The surface covered by the binder was a mostly helical face of a rubrerythrin diiron-binding domain-containing protein from Eubacteriales, where hydrophobic side chains lie among charged and polar ones. The binder was a 119-residue nanobody, numbered sequentially rather than by an antibody scheme. Every structure and binding effect below was computed, and however believable, none was measured.

Target sequence: MELTNKERILLEDQLKSEYICINKYKAYSAQSVDPEIKYLFDLVAKQEEQHANTIKLLLQQGGFSPPKQQ

Starting nanobody: EVQLVESGGGVVQPGGSLRLSCAASGSVSDDALMAWYRQAPGKQRELVALIMGPFLIHSADSVKGRFTISRVNAKDTVYLQMNSLRPEDTALYYCYMLQARGGKLVVYWGQGTLVTVSS

Computed backbone of the complex, before any changes:
């Protein structure tokens, strides 16, 4: 699989956006006292991490170092 | 204030299909988590499926491949397409919404719509 520079930049931007969402959902989970709400945000954070992992794999297969999560 | 109104429940034979709708009235944010829950007689209420933003979709393992949650752009309506229905899918189905308002998380529930799967 070959990545163009345009595809690389779009994947990197998407990955950074995914990291922002993951951090937000984990913060919502941490601040909530309702166990059901904590469960839902932990679930969506996990789903977003799986999406981010897929993007990281595509970048690595294209020969690029993925941006790191802050 | 947001109100959620479900519709589309009914009686259907095993193997059949139903489409549930949930219309939200009021102010719904772009990043609201919208979901369907169900509660069968004698069981705990369980998450069926959720949608958040344009690409975040999750379905419970018990319905994966059979139920699809979707949201219509420009409308605050969420659907649950239920295919290959089984008797164990019989339950009261609730629409659920969770959104942040002023840094606080607010939950809304619908009143429920009944789905009965029976020969």
């Amino acid at each position: 699989m070959e990545l163009t520079n345009k595809e690389r930049i779009l994947l990197e931007d998407q990955l950074k956006s995914e990291y922002i969402c993951i951090n937000k959902y984990k913060a919502y989970s941490a601040q909530s006292v309702d166990p059901e709400i904590k469960y839902l945000f932990d679930l969506v954070a996990k789903q977003e991490e799986q999406h981010a992992n897929t993007i990281k794999l595509l970048l690595q297969q294209g020969g690029f170092s993925p941006p790191k999560q802050q | 204030e947001v109100q959620l109104v479900e519709s589309g429940g009914g009686v259907v034979q095993p193997g059949g299909s139903l489409r549930l709708s949930c219309a939200a009235s009021g102010s719904v944010s772009d990043d609201a988590l919208m979901a369907w829950y169900r509660q069968a007689p004698g069981k705990q209420r369980e998450l069926v499926a959720l949608i958040m933003g344009p690409f975040l979709i999750h379905s419970a393992d018990s319905v994966k491949g059979r139920f699809t949650i979707s949201r219509v752009n420009a409308k605050d309506t969420v659907y649950l397409q239920m295919n290959s229905l089984r008797p164990e899918d019989t339950a009261l189905y609730y629409c659920y919404m969770l959104q942040a308002r002023g840094g606080k998380l607010v939950v809304y529930w619908g009143q429920g719509t009944l789905v009965t799967v029976s020969s």

At the start, the nanobody's CDR2 lay against the target's Y25, F41, L43, V44 and Q47, and its CDR3 against Y28, I37, L40 and F41. CDR1 reached the target's K24 and L40, and the framework its E36 and L40. Each step mutated the best design so far and was compared with it.

## Step 1: L33F + H58Y + V107R

L33F + H58Y + V107R was predicted to weaken binding greatly and was dropped. The original residues, one in each CDR, had touched the target's L40 (from position 33), L43 and Q47 (from 58), and I37 (from 107). All three replacements were larger, so crowding was possible, but the variant had no reliable pose to show it.

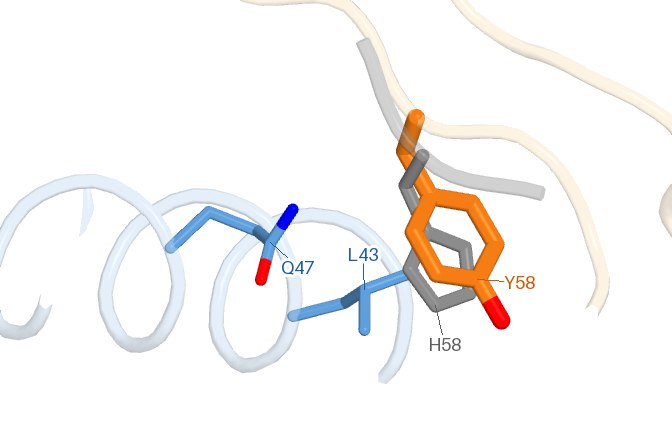
H58Y beside the target's L43 and Q47, with the old side chain gray, the new one orange and target residues blue. In every panel, a dashed line is a polar contact in that particular model; the discussion ignores those that don't recur across predictions.

## Step 2: P54R + L56A + V107K

P54R + L56A + V107K came out ahead in the prediction and was kept. In CDR3, K107 preserved valine's contact with the target's I37 and added salt bridges to D34 and E36, as suits a long chain with a charged tip. In CDR2, A56 stayed on the target's V44 and traded Q47 for E48, including a backbone hydrogen bond. Position 54 had no consistent contact before or after. This step could not apportion credit among the three.

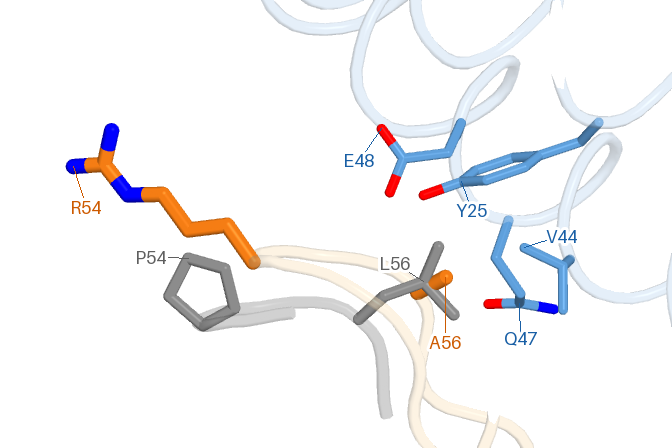
L56A and P54R with the target's Y25, V44, Q47 and E48.

## Step 3: L50I + F55M + Y96R

With L50I + F55M + Y96R, the nanobody was far less likely to bind, by the model, and all three were discarded. In CDR2, L50 had rested on the target's L43 and V44, and F55 on Q14, E18 and H51, while Y96 in CDR3 had covered L40. Arginine may have been a poor partner for that leucine, but no dependable pose emerged to check this.

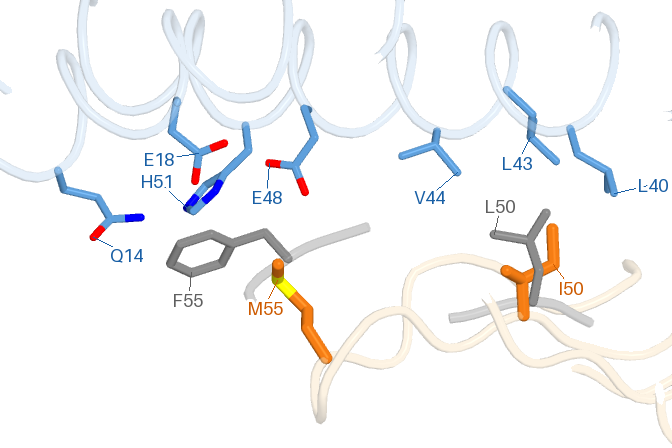
L50I and F55M with the target's Q14, E18, L40, L43, V44, E48 and H51.

## Step 4: A100P

A100P was predicted to strengthen binding and was carried forward. This CDR3 position went from no regular contact to just brushing the target's Y28, while the binder's D31 gained a hydrogen bond to Y28 and packing against K24. Proline restricts the backbone, so it may have helped by steadying the loop.

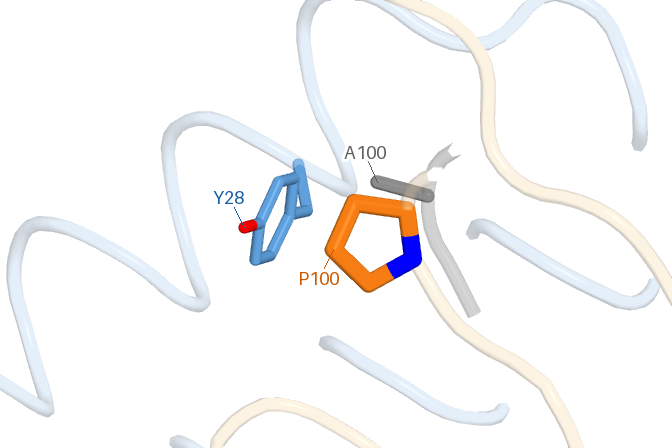
A100P near the target's Y28.

## Step 5: M52H

M52H, in CDR2, was expected to hurt badly and was not kept. Methionine had nestled against the target's Y25, F41 and V44. Histidine lost F41, held the other two and formed a hydrogen bond to Y25. Despite that bond, a rigid ring perhaps fitted poorly where a flexible chain had been.

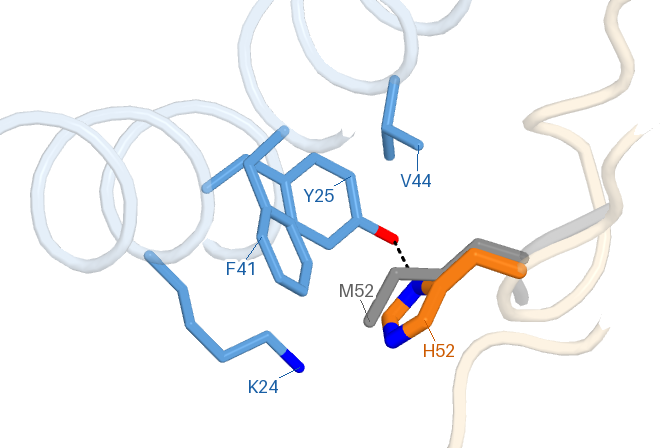
M52H with the target's K24, Y25, F41 and V44.

## Step 6: L50F

The prediction put L50F behind, so leucine stayed. Both side chains touched the target's L43 and V44, and the binder's Y96 even gained a hydrogen bond to E36. The contacts did not explain the loss, though the ring may have been too bulky.

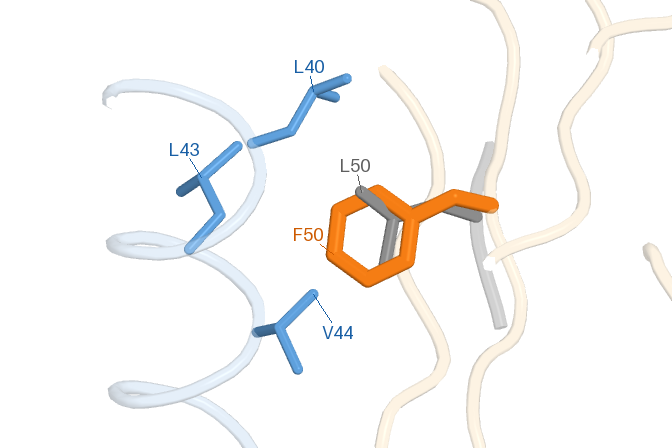
L50F with the target's L40, L43 and V44.

## Step 7: M52I

M52I was predicted to weaken binding and was set aside. Isoleucine retained the target's Y25 and V44 but lost F41, with no polar bond in exchange. Hydrophobicity alone was apparently not enough, and branching next to the backbone may have been awkward here.

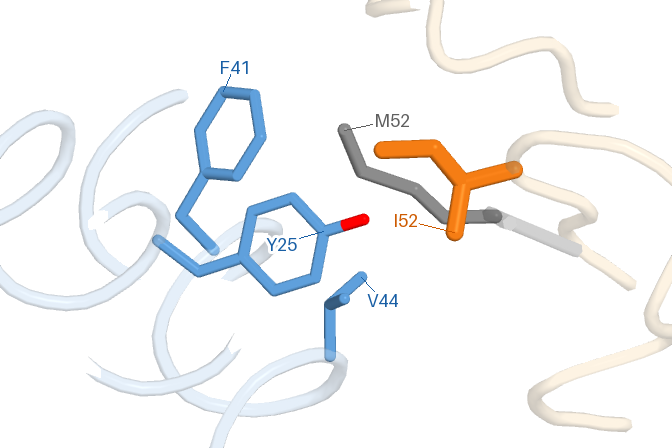
M52I with the target's Y25, F41 and V44.

## Step 8: F55G

F55G left the nanobody less likely to bind, by the model, and was rejected. The phenyl ring had spanned the target's Q14, E18, E48 and H51, whereas glycine made no lasting contact. The binder's R54 picked up the target's C21, which evidently did not replace the lost surface.

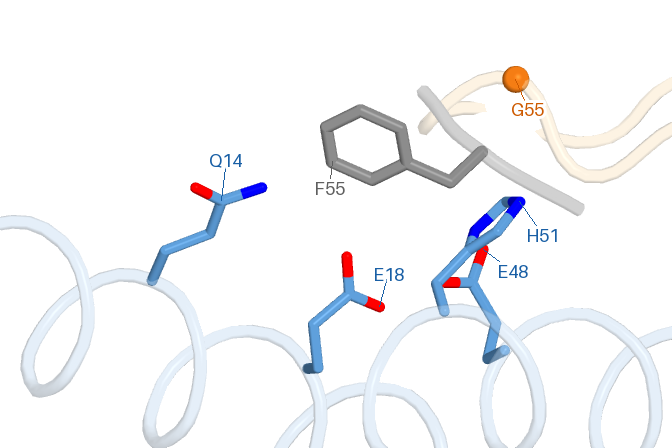
F55G with the target's Q14, E18, E48 and H51.

## Step 9: L50M + F55Y + Y96N

L50M + F55Y + Y96N fell far behind in the prediction and went no further. M50 matched leucine's contacts with the target's L43 and V44. Y55 kept the target's H51 and hydrogen-bonded to Q14 but left E18 and E48, and the short, polar N96 gave up L40. Lost packing at two sites was a plausible cause, with neither isolated.

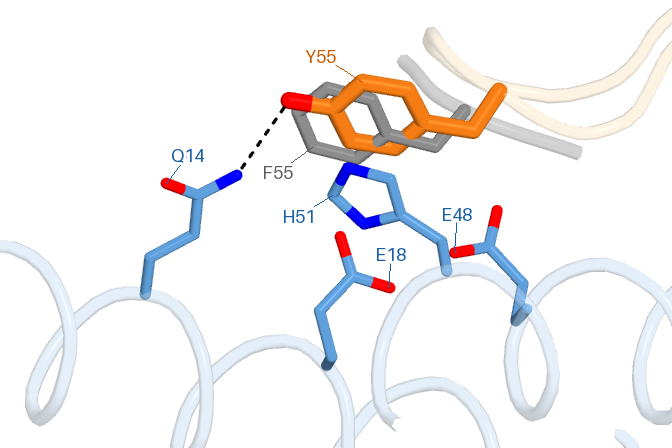
F55Y with the target's Q14, E18, E48 and H51.

## Step 10: D31Y

A large drop in binding was predicted for D31Y, in CDR1, and aspartate was retained. It had packed against the target's K24, formed a salt bridge with it and hydrogen-bonded to Y28. Tyrosine only grazed K24, suggesting that the large ring could not settle here and replaced those interactions with almost nothing.

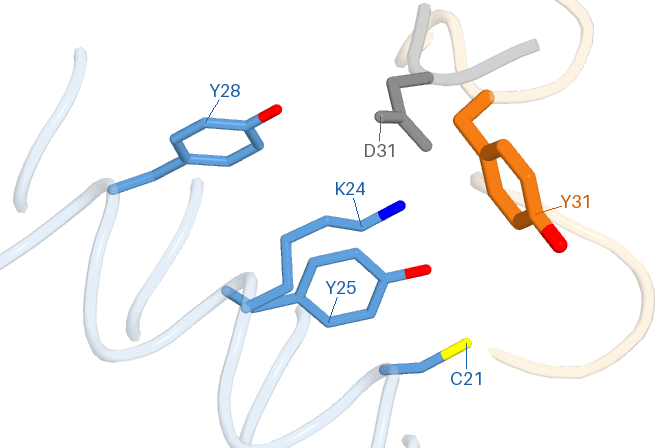
D31Y with the target's C21, K24, Y25 and Y28.

## Step 11: L33I

L33I was expected to make little difference and was not adopted. Leucine had touched only the target's L40, and isoleucine added F41 and V44, while the binder's framework residue L47 lost L40. A similarly sized aliphatic residue seemed to be tolerated, but its extra contacts brought no clear gain.

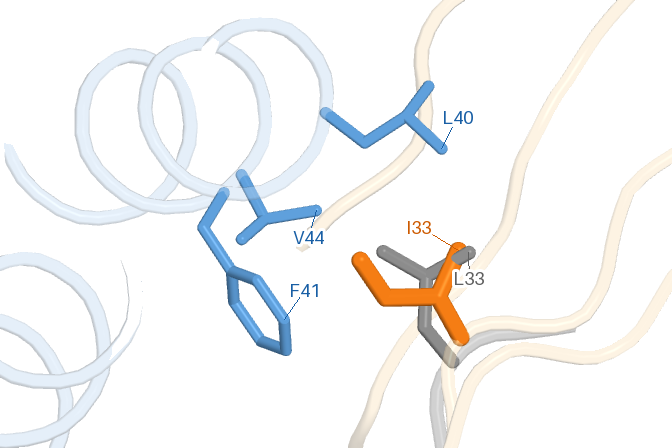
L33I with the target's L40, F41 and V44.

## Step 12: D31H + F55L + L98R

D31H + F55L + L98R made binding much less likely, by the model, and was abandoned. It replaced the binder's partner for the target's K24 and Y28, its ring beside H51, and a CDR3 leucine lying on I37 and F41. Burying arginine against that hydrophobic pair could have been costly, but the pose was too uncertain to assign blame.

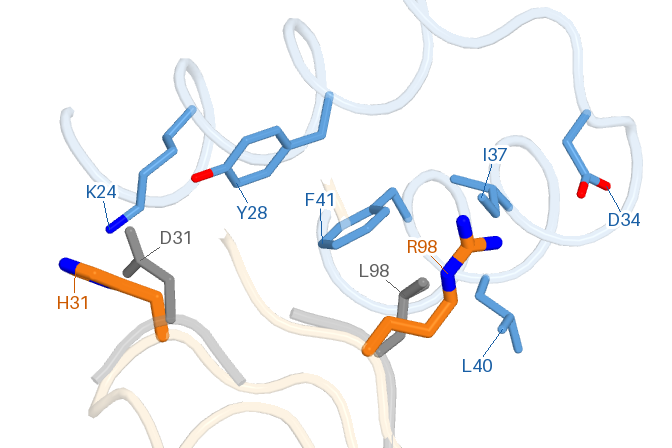
L98R and D31H, with the variant laid onto the earlier design's pose, near the target's K24, Y28, D34, I37, L40 and F41.

## Step 13: A56L

Restoring the original leucine with A56L was expected to hurt, so alanine remained. Leucine extended the contact from the target's V44 to Q47 and E48, but the binder's L47, M52 and F55 lost their contacts with L40, V44 and H51, respectively. The larger side chain probably displaced its neighbors, suggesting that alanine had contributed to the gain in step 2.

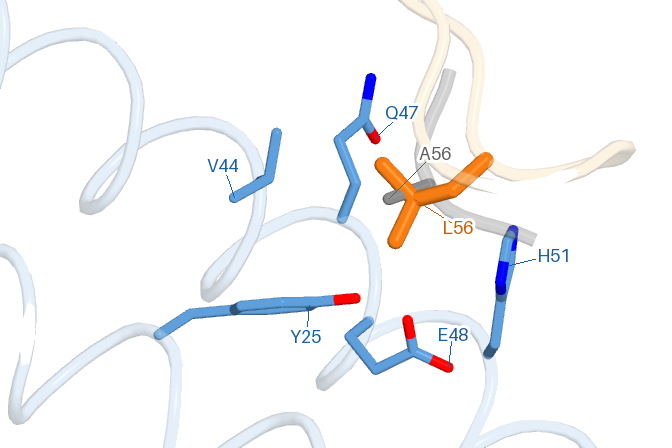
A56L with the target's Y25, V44, Q47, E48 and H51.

## Step 14: L33F

On its own, L33F was predicted to weaken binding sharply and was dropped. Phenylalanine kept the target's L40 and added V44, while the binder's L47 lost L40. Isoleucine had caused that same loss harmlessly, so the ring's bulk was the likelier problem. This mutation may also account for part of the result in step 1.

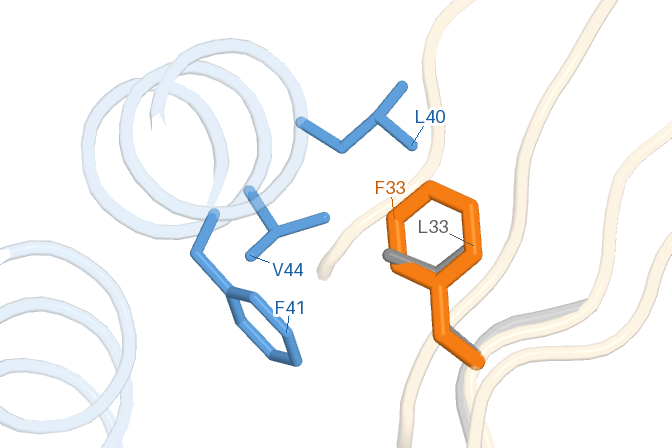
L33F with the target's L40, F41 and V44.

## Step 15: F55Y + A56H + I57S

Three adjacent CDR2 mutations, F55Y + A56H + I57S, came out behind in the prediction and were not retained. H56 left the target's V44 and hydrogen-bonded to E48 and H51, while Y55 kept only a glancing contact with H51. Position 57 skimmed the target's Q47 either way. The new polar bonds seemingly did not offset the lost packing.

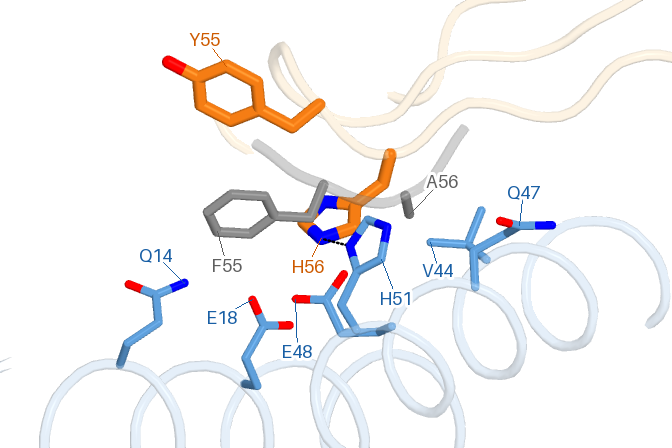
A56H and F55Y with the target's Q14, E18, V44, Q47, E48 and H51.

## Step 16: M52N

M52N was expected to help and joined the best design so far. Asparagine gave up the target's F41 and V44, stayed against Y25, and hydrogen-bonded to both Y25 and E48. Meanwhile, the binder's L33 spread onto the target's Y25, F41 and V44. Unlike histidine or isoleucine, the compact amide apparently bridged two polar groups while leaving leucine room to cover the hydrophobic surface.

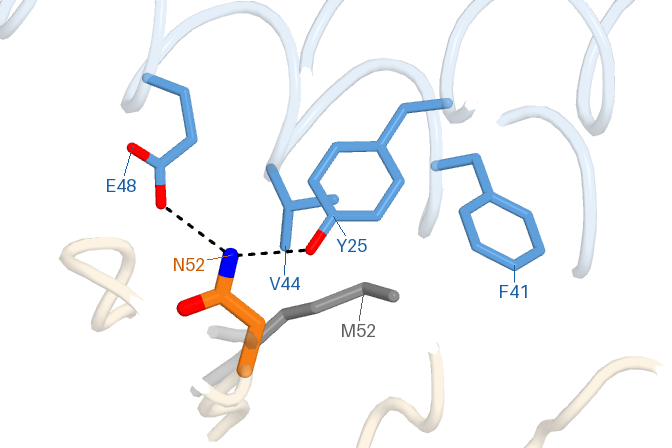
M52N with the target's Y25, F41, V44 and E48.

## Step 17: D31L

D31L came out about level in the prediction, and aspartate stayed. Leucine lost the salt bridge to the target's K24 and the hydrogen bond to Y28, but packed against both and against Y25, with which it also formed a backbone hydrogen bond. The charge thus seemed dispensable when the replacement packed well, as tyrosine had not.

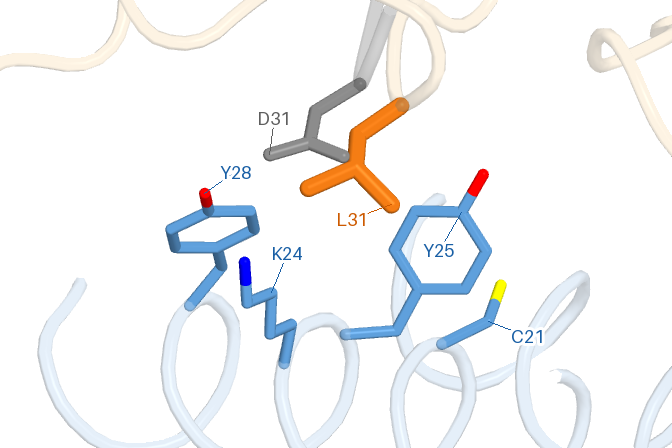
D31L with the target's C21, K24, Y25 and Y28.

## Step 18: F55Y

Tried alone, F55Y was predicted to weaken binding and was discarded. Phenylalanine had lain against the target's E18, E48 and H51, with a backbone hydrogen bond to E48. Tyrosine kept only the packing on E48, and the binder's R54 lost a hydrogen bond to the target's S17. The added hydroxyl probably forced the loop to shift.

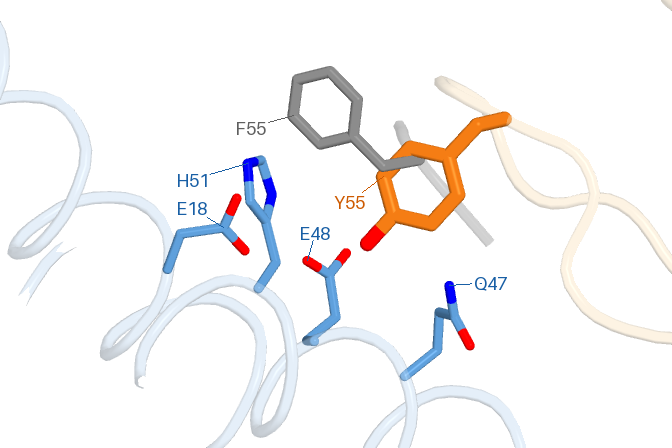
F55Y, with the old binder laid onto the new pose, near the target's E18, Q47, E48 and H51.

## The final design and what the target favored

The best design overall came from step 16 and carried M52N + P54R + L56A + A100P + V107K. It was predicted to bind far better than the starting nanobody, with moderate confidence in the modelled interface.

Final nanobody: EVQLVESGGGVVQPGGSLRLSCAASGSVSDDALMAWYRQAPGKQRELVALINGRFAIHSADSVKGRFTISRVNAKDTVYLQMNSLRPEDTALYYCYMLQPRGGKLVKYWGQGTLVTVSS

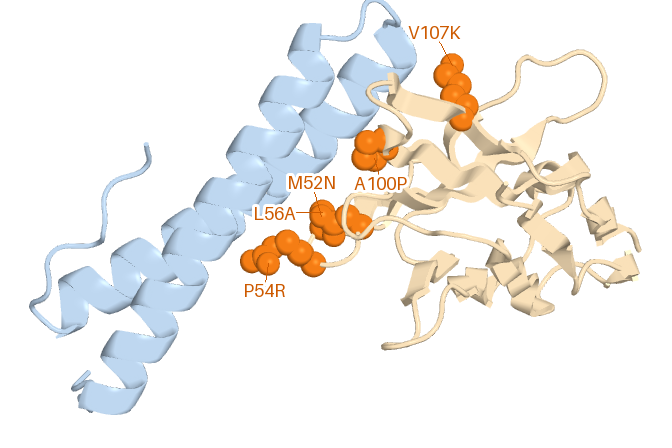
The whole final complex, with the target pale blue, the binder pale orange and the side chains that differ from the start as orange spheres.

The predictions favored covering the target's I37, L40, F41, L43 and V44 with medium-sized aliphatic side chains. Leucines at binder positions 33, 47, 50, 98 and 105 did this alongside Y96, and isoleucine served about as well at 33. In CDR2, the model preferred asparagine at 52 to link the target's Y25 and E48, phenylalanine at 55 against E18, E48 and H51, and a small alanine at 56.

Around that core, proline was favored at binder position 100 near the target's Y28, and either aspartate or leucine suited 31 beside K24. In the final model, the binder's K107 paired with the target's D34 and E36, and R54 with E18, although neither mutation was tested alone.

The predictions argued against aromatic rings at binder positions 31, 33, 50 and 52, isoleucine at 52, glycine or tyrosine at 55, and leucine at 56. Polar or charged replacements at 96 and 98 also looked risky, though they appeared only in combinations.